Designing a nanobody against a peptidoglycan-associated protein

The target is a peptidoglycan-associated protein from unclassified Acidobacteriota, possibly a single domain of it.

Target sequence: MSPEVGTVSPEGSTKVSPSDSTTYVITATGPGGSADASARVTLSAPPPPPAPEAPKPSLEEIFAREVRDAYFDYDRAEIRADAREALGKTADFLKNYPQVKVTVEGHCDERGSTEYNLALGDRRASAAKQYLVTLGVSADRLGTVSFGKEKPFCNEHAEPCWQQNRRGHFVMAR

Starting nanobody, numbered sequentially like the target: QVQLQESGGGLVQPGGSLRLSCAASGTLLEYYPLGWYRQAPGKERELVASINPGGITSYAESVEGRFTISRDNVKNTLYLQMNSLKPEDTAMYYCRDIRGRSWGQGTQVTVSS

Here is the predicted structure of the unmutated complex.
Amino acid sequence: MSPEVGTVSPEGSTKVSPSDSTTYVITATGPGGSADASARVTLSAPPPPPAPEAPKPSLEEIFAREVRDAYFDYDRAEIRADAREALGKTADFLKNYPQVKVTVEGHCDERGSTEYNLALGDRRASAAKQYLVTLGVSADRLGTVSFGKEKPFCNEHAEPCWQQNRRGHFVMAR
Amino acid sequence: QVQLQESGGGLVQPGGSLRLSCAASGTLLEYYPLGWYRQAPGKERELVASINPGGITSYAESVEGRFTISRDNVKNTLYLQMNSLKPEDTAMYYCRDIRGRSWGQGTQVTVSS
Repeated sequence: MSPEVGTVSPEGSTKVSPSDSTTYVITATGPGGSADASARVTLSAPPPPPAPEAPKPSLEEIFAREVRDAYFDYDRAEIRADAREALGKTADFLKNYPQVKVTVEGHCDERGSTEYNLALGDRRASAAKQYLVTLGVSADRLGTVSFGKEKPFCNEHAEPCWQQNRRGHFVMAR
Repeated sequence: QVQLQESGGGLVQPGGSLRLSCAASGTLLEYYPLGWYRQAPGKERELVASINPGGITSYAESVEGRFTISRDNVKNTLYLQMNSLKPEDTAMYYCRDIRGRSWGQGTQVTVSS
């Protein structure tokens, strides 16, 4: 079911005569179809050119899609349910790419002393690493480092930013 | 590089609802931490809601319980559902990658009796 408002107003373009043939987009509710094209259907004599080959993603692009941050509650280093799901996907990636090693960076929001947050970041990175080990990732593929609050993801002084800073972040090690 | 376009604002009575939309081209929103910001007349711009690539949402205290941020990865669109609107929610609303530097045109929300 479409989430809420089919107000989705036909976001796309306003012209209803897209270049593809076919049906009108129905915007009343679901993002149902999309529209198309008009113009010319007579060009079937030669076979259509092959579809452009989809860009092949680099390892870095695959990493960015598959390996997501693990987030933490204020002043905690316990692995939340959502972080377990993210770490599960990270473990799957690491099993699919066995030569990859990663460093887990522990990060904190701005509240508290620099020294306190360095230690909290260490605990967060270690907790994420340990969870990956329980999922079968070899510990020698997993480094840890804490940045405490010293490398903030964002700087606003509000919870929508603080949550984004409370994270375990993964980078490929060399 | 990334182009974001806000829409869905309007005039509404107190207690009403609006849903804002933020359409993106040039990138896939699911890879970025995104936020809704607002700027009321005479005030500084403030971050009111965020969502990260893993779907983790967070809200400023002034809007928690009334606003819901969400993302549709198929449509590559970010939303802000605003319920129980109050006159103090009147502002220009912007969506953005939280670490980005550019602002779009925004969409005006006006809550007045």

Binding has not been measured; every structure and outcome here is a computed prediction.

What does p.Ser50Gly/p.Ile98His do to the starting nanobody, our first baseline? Computed binding goes down sharply. In the baseline, Ser50 of CDR2 hydrogen-bonds to target Gln164 and the backbone of target Pro160, while Ile98 of CDR3 rests against target Cys154. Glycine removes the hydroxyl and histidine makes a hydrophobic contact more polar. Either could explain why the variant cannot be placed reliably.

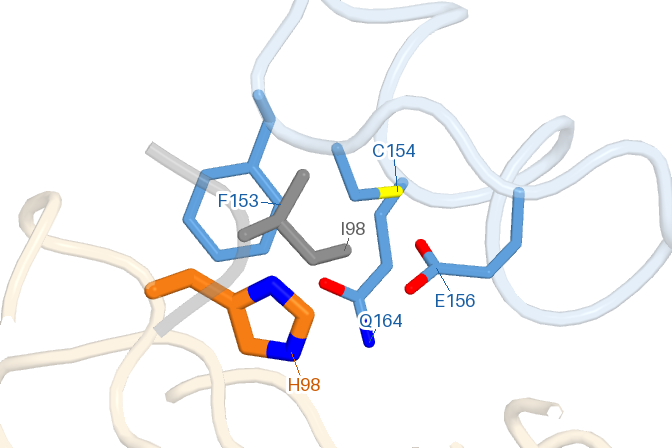
Close-up of p.Ile98His near target Phe153, Cys154, Glu156 and Gln164, with the old side chain gray, the new one orange and the target blue. These views use one predicted model apiece and draw its polar contacts as dashes; the text counts only contacts that most of the models share.

How does p.Pro33Trp/p.Arg99Tyr fare? It is a much poorer predicted binder. The binder's Pro33, in CDR1, and Arg99, in CDR3, both lie against target Phe153. Aromatic rings can pair well with phenylalanine, but these two may crowd it, and no dependable binding arrangement emerges.

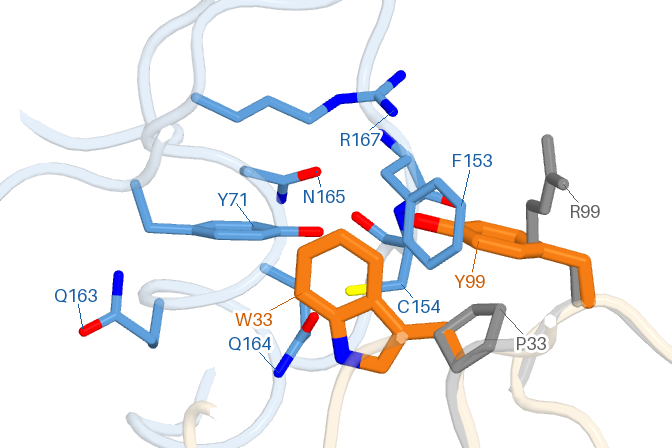
p.Pro33Trp/p.Arg99Tyr overlaid on the baseline pose, near target Tyr71, Phe153 and Gln164.

What about p.Asn52His/p.Ser58Asp, both in CDR2? The pair is predicted to be strongly deleterious, leaving the docking uncertain. Binder Asn52 hydrogen-bonds to target Tyr71 and Gln164, and binder Ser58 to the backbone of target Glu159. Histidine may miss the amide's partners, while aspartate would bring negative charge close to that glutamate.

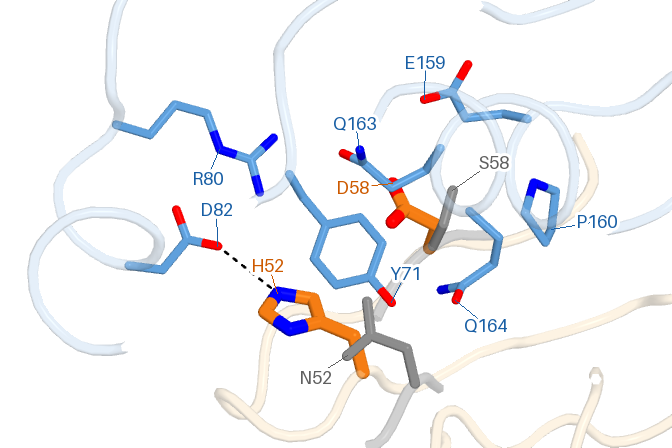
p.Asn52His/p.Ser58Asp with target Tyr71, Glu159, Pro160 and Gln164.

What follows from p.Pro33Thr/p.Arg99Trp? Computed binding goes far down, with no trustworthy model of the complex. Both replacements alter the binder's contact with target Phe153. Threonine's hydroxyl may suit that ring poorly, or rigid tryptophan may not fit where flexible arginine does.

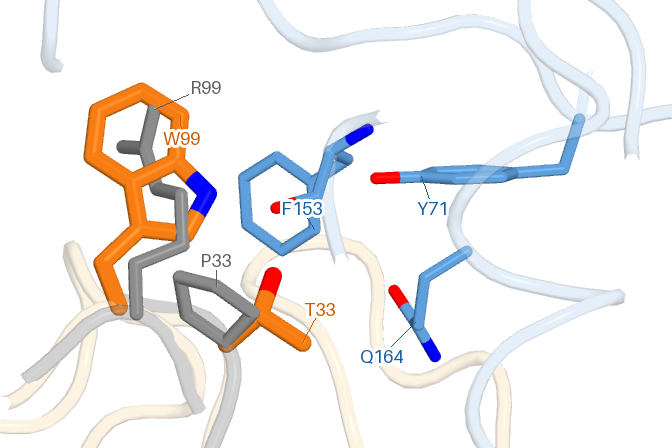
p.Pro33Thr/p.Arg99Trp overlaid on the baseline pose, beside target Tyr71, Phe153 and Gln164.

How does the target receive p.Ser50Glu/p.Ser58Val? This is a far poorer predicted binder, and its position is unresolved. Both binder serines touch target Pro160, at the start of a helix, and hydrogen-bond to the backbone there. Long, charged glutamate and branched valine may each need more room than is available.

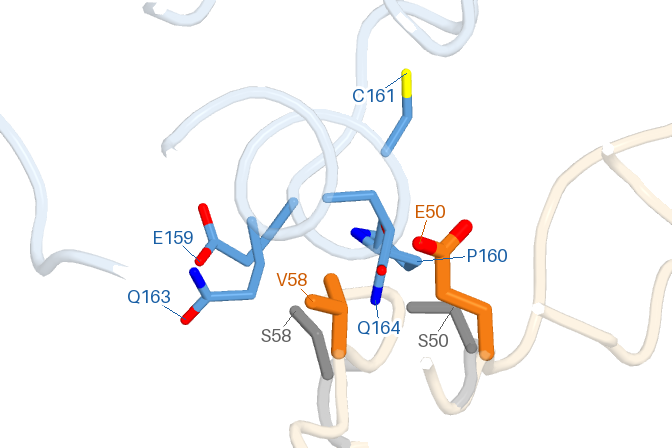
p.Ser50Glu/p.Ser58Val overlaid on the baseline pose, around target Glu159, Pro160 and Gln164.

Where does p.Ile51Gln/p.Ser58Ile lead? Computed binding goes down steeply, and no clear pose is found. Binder Ile51 has no consistent target contact, so any effect there is probably on the shape of CDR2. Isoleucine at 58 adds bulk where serine fits against target Pro160 and Gln163.

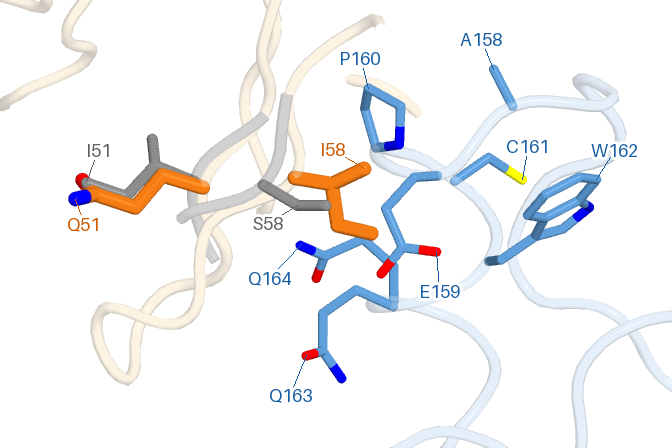
p.Ile51Gln/p.Ser58Ile overlaid on the baseline pose, near target Glu159, Pro160 and Gln163.

What is the effect of p.Glu30Leu/p.Ser58Thr? It is predicted to be highly deleterious, again without a reliable complex. Binder Glu30, in CDR1, makes no lasting contact with the target. Threonine keeps the hydroxyl at 58, so even one extra methyl beside target Pro160 may be too much, although the CDR1 replacement could also be responsible.

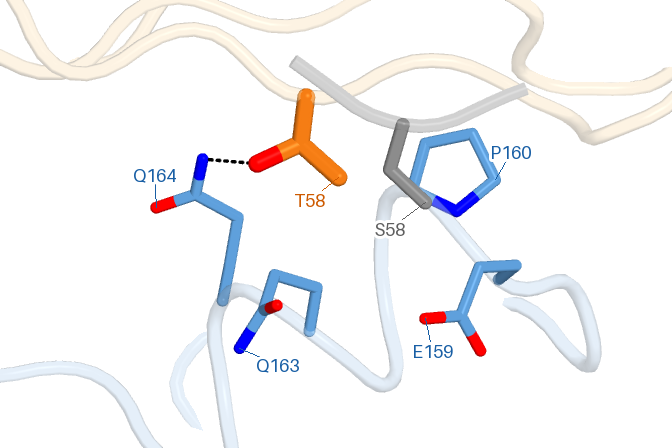
p.Ser58Thr beside target Glu159, Pro160, Gln163 and Gln164.

What happens with p.Ile98Leu/p.Arg101Pro in CDR3? The variant is a better predicted binder and becomes the baseline. Binder Leu98 keeps isoleucine's contact with target Cys154 and also reaches Gln164, perhaps because it branches farther from the backbone. Neither residue at 101 steadily touches the target, but proline could stiffen the loop. Their contributions cannot be separated.

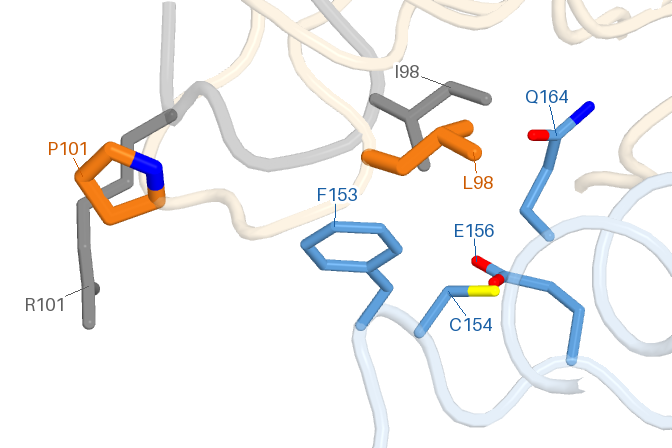
p.Ile98Leu/p.Arg101Pro with target Phe153, Cys154, Glu156 and Gln164.

How does p.Tyr31Val/p.Ile56Asn compare? Computed binding goes down. In CDR1, Tyr31 grazes target Ala64, whereas valine settles against Arg65. In CDR2, Ile56 lies against target Tyr71, Asp82 and Gln163, and its backbone hydrogen-bonds to Gln164. Asparagine loses Tyr71 and only brushes Arg80, Asp82, Gln163 and Gln164. The lost hydrophobic packing plausibly outweighs valine's new contact.

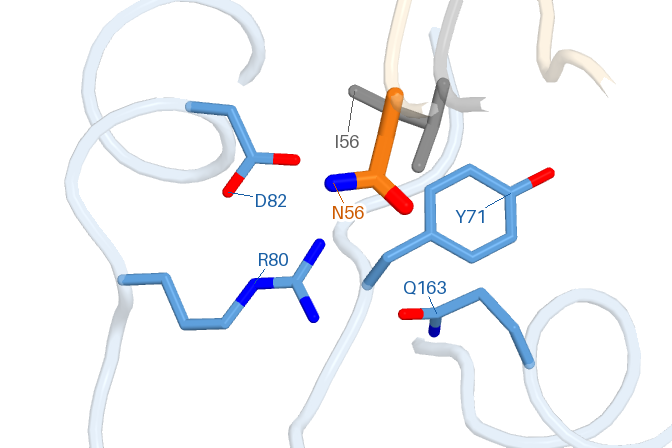
p.Ile56Asn among target Tyr71, Arg80, Asp82 and Gln163.

What comes of p.Leu28Ser/p.Gly55Asp? The pair is predicted to be beneficial, and both replacements join the baseline. Neither binder position, 28 in CDR1 or 55 in CDR2, holds a target contact before or after. Contacts therefore do not explain the gain, which might reflect loop shape or a more polar surface.

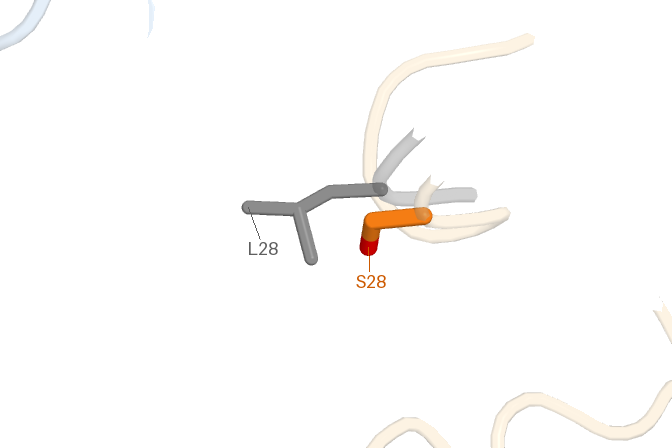
p.Leu28Ser, with no target residue close enough to draw.

And p.Asn52Leu/p.Gly54Asn? It is a much poorer predicted binder that finds no definite place on the target. Leucine resembles the binder's Asn52 in size but cannot make its hydrogen bonds to target Tyr71 and Gln164. Binder Gly54 only skims target Arg68, yet the CDR2 turn may need its flexibility.

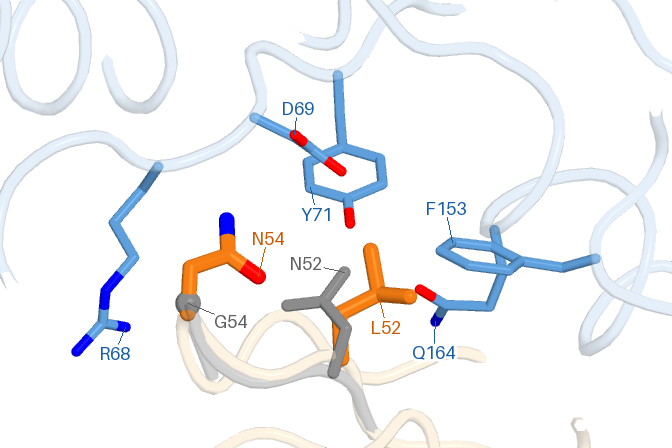
p.Asn52Leu/p.Gly54Asn overlaid on the baseline pose, near target Arg68, Tyr71 and Gln164.

What does p.Tyr31Phe/p.Ser50Gln bring? Computed binding goes down heavily, and the arrangement becomes uncertain. Binder Tyr31 has no steady target partner in this baseline, which makes position 50 the likelier cause. Glutamine can hydrogen-bond, but it is probably too long for serine's place against target Pro160 and Gln164.

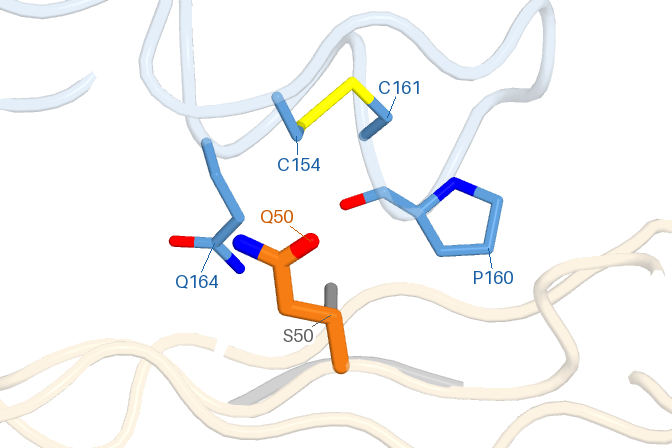
p.Ser50Gln overlaid on the baseline pose, beside target Pro160, Cys161 and Gln164.

How does p.Gly54Ala/p.Arg99Ile perform? It is predicted to be strongly deleterious. Binder Ala54 lightly touches target Tyr71 as well as Arg68, and Ile99 meets target Phe153 just as arginine does. These contacts do not account for so large a drop; a strained CDR2 turn or the loss of arginine's polar end might.

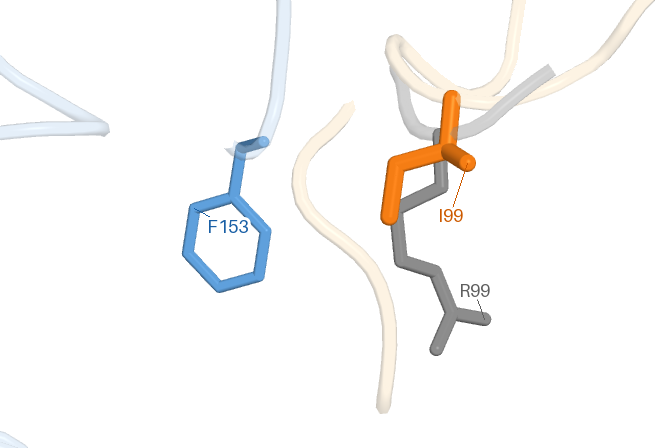
p.Arg99Ile beside target Phe153.

What do we get from p.Tyr31His/p.Asn52Tyr? We get a far poorer predicted binder whose docking is in doubt. Binder Tyr31 has no regular contact to lose, while tyrosine at 52 puts a large ring where a small amide bridges target Tyr71 and Gln164. As with histidine and leucine, losing that bridge is a plausible cause.

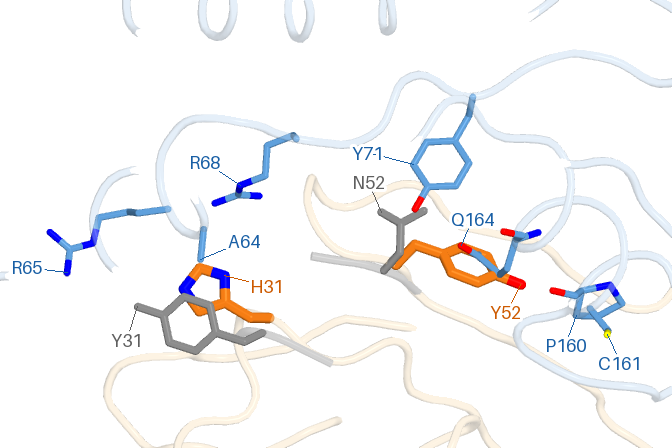
p.Tyr31His/p.Asn52Tyr overlaid on the baseline pose, near target Arg65, Tyr71 and Gln164.

What is the result of p.Ile56Glu/p.Ser58Leu? Computed binding goes far down, without a credible pose. Glutamate would replace the binder's hydrophobic contact with target Tyr71 and set a like charge near target Asp82. Leucine is another large side chain for the apparently narrow space by target Pro160 and Gln163.

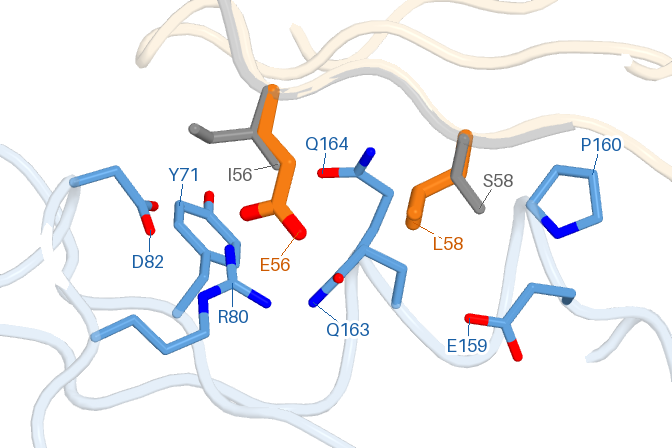
p.Ile56Glu/p.Ser58Leu overlaid on the baseline pose, with target Tyr71, Asp82, Pro160 and Gln163.

How does p.Tyr31Trp/p.Arg99Ile turn out? It is a poorer predicted binder. Binder Trp31, like tyrosine, finds no stable partner, and Ile99 stays on target Phe153, but binder Leu98 loses touch with target Gln164. Both variants containing Ile99 fall behind, suggesting that arginine supplies more than packing, though neither tests it alone.

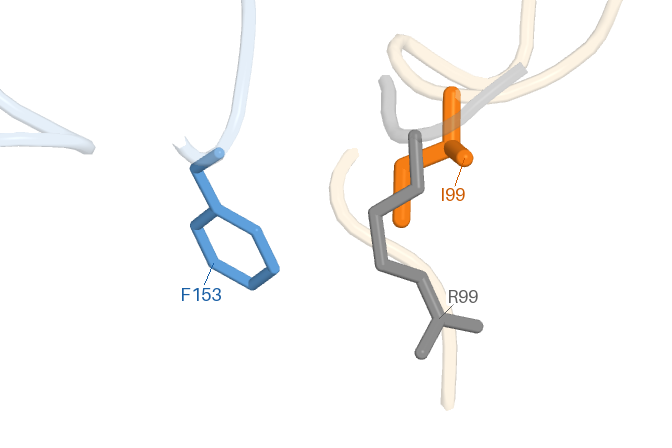
p.Arg99Ile next to target Phe153.

What changes with p.Pro33Val/p.Ser58Ala? Computed binding goes up greatly, and this becomes the baseline. Binder Val33 retains target Phe153 and adds Gln164. Binder Ala58 gives up serine's hydrogen bond and its contact with target Pro160, lying instead against Glu159 and Gln163. Elsewhere, binder Tyr31 gains target Arg65, while binder Leu98 loses Gln164. Compact nonpolar side chains may let the surfaces seat better, with small size mattering more than a hydroxyl at 58, but the credit belongs to the pair.

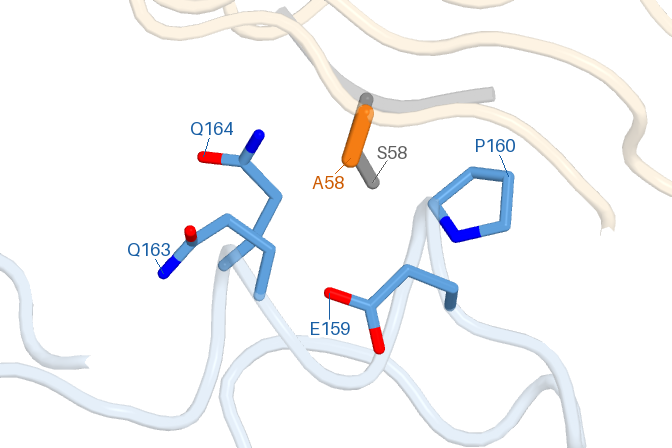
p.Ser58Ala with target Glu159, Pro160, Gln163 and Gln164.

What about p.Val33Arg/p.Ala58Ser? The pair is predicted to be severely deleterious. Binder Arg33 keeps target Phe153 and forms a salt bridge with Asp69, but loses Gln164 and approaches the positive Arg167. Binder Ser58 regains target Pro160 without its earlier hydrogen bond. The binder's Pro53 and Leu98 pick up contacts, while its framework Tyr37 and Leu47 lose packing against target Glu156, and its Asn52 against Gln164. Since earlier baselines accommodate Ser58, arginine's bulk and charge are the likelier trouble.

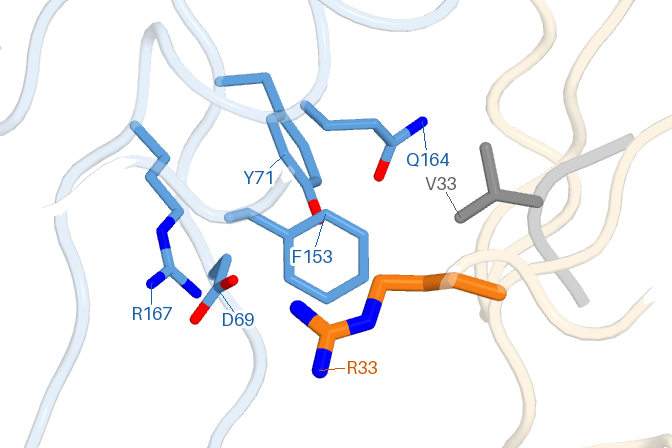
p.Val33Arg among target Asp69, Phe153, Gln164 and Arg167.

The best design overall carries p.Leu28Ser/p.Pro33Val/p.Gly55Asp/p.Ser58Ala/p.Ile98Leu/p.Arg101Pro. It is a far better predicted binder than the start, with a confidently modelled interface.

Final sequence: QVQLQESGGGLVQPGGSLRLSCAASGTSLEYYVLGWYRQAPGKERELVASINPGDITAYAESVEGRFTISRDNVKNTLYLQMNSLKPEDTAMYYCRDLRGPSWGQGTQVTVSS

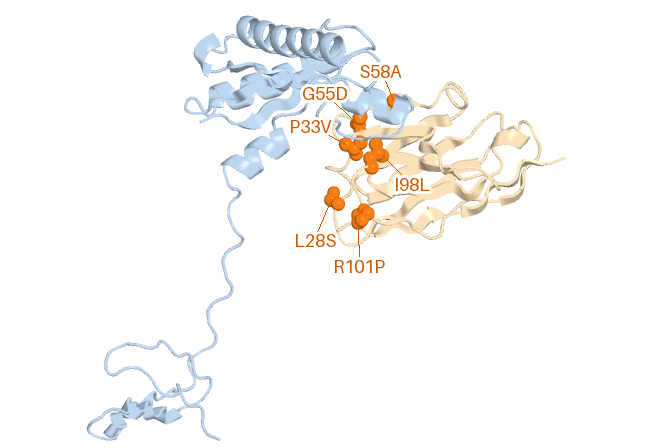
The whole final complex, with the target pale blue, the binder pale orange and side chains that differ from the start as orange spheres.

What does this target want from a binder? Around its Glu159 to Gln164 helix, the predictions favor small side chains: serine at binder position 50, hydrogen-bonding to Pro160 and Gln164, and alanine at 58. Binder Asn52 supplies an amide linking target Tyr71 and Gln164, and Ile56 a hydrophobic surface against Tyr71.

At the target's Phe153 and Cys154 loop, the predictions favor compact, nonpolar Val33 and Leu98 on the binder, along with Arg99, which in the final model both lies against Phe153 and hydrogen-bonds to its backbone. Binder Tyr31 meets target Arg65. Framework Tyr37 and Leu47, never varied, hold target Glu156, with Leu47 also covering Pro160 and Cys161.

Because replacements come in pairs, the cautions are inferences. The predictions favor keeping Gly54 and avoiding anything larger than serine at 50 or 58, loss of the amide at 52, polar residues at 56, and bulk or positive charge at 33, even when it offers a salt bridge.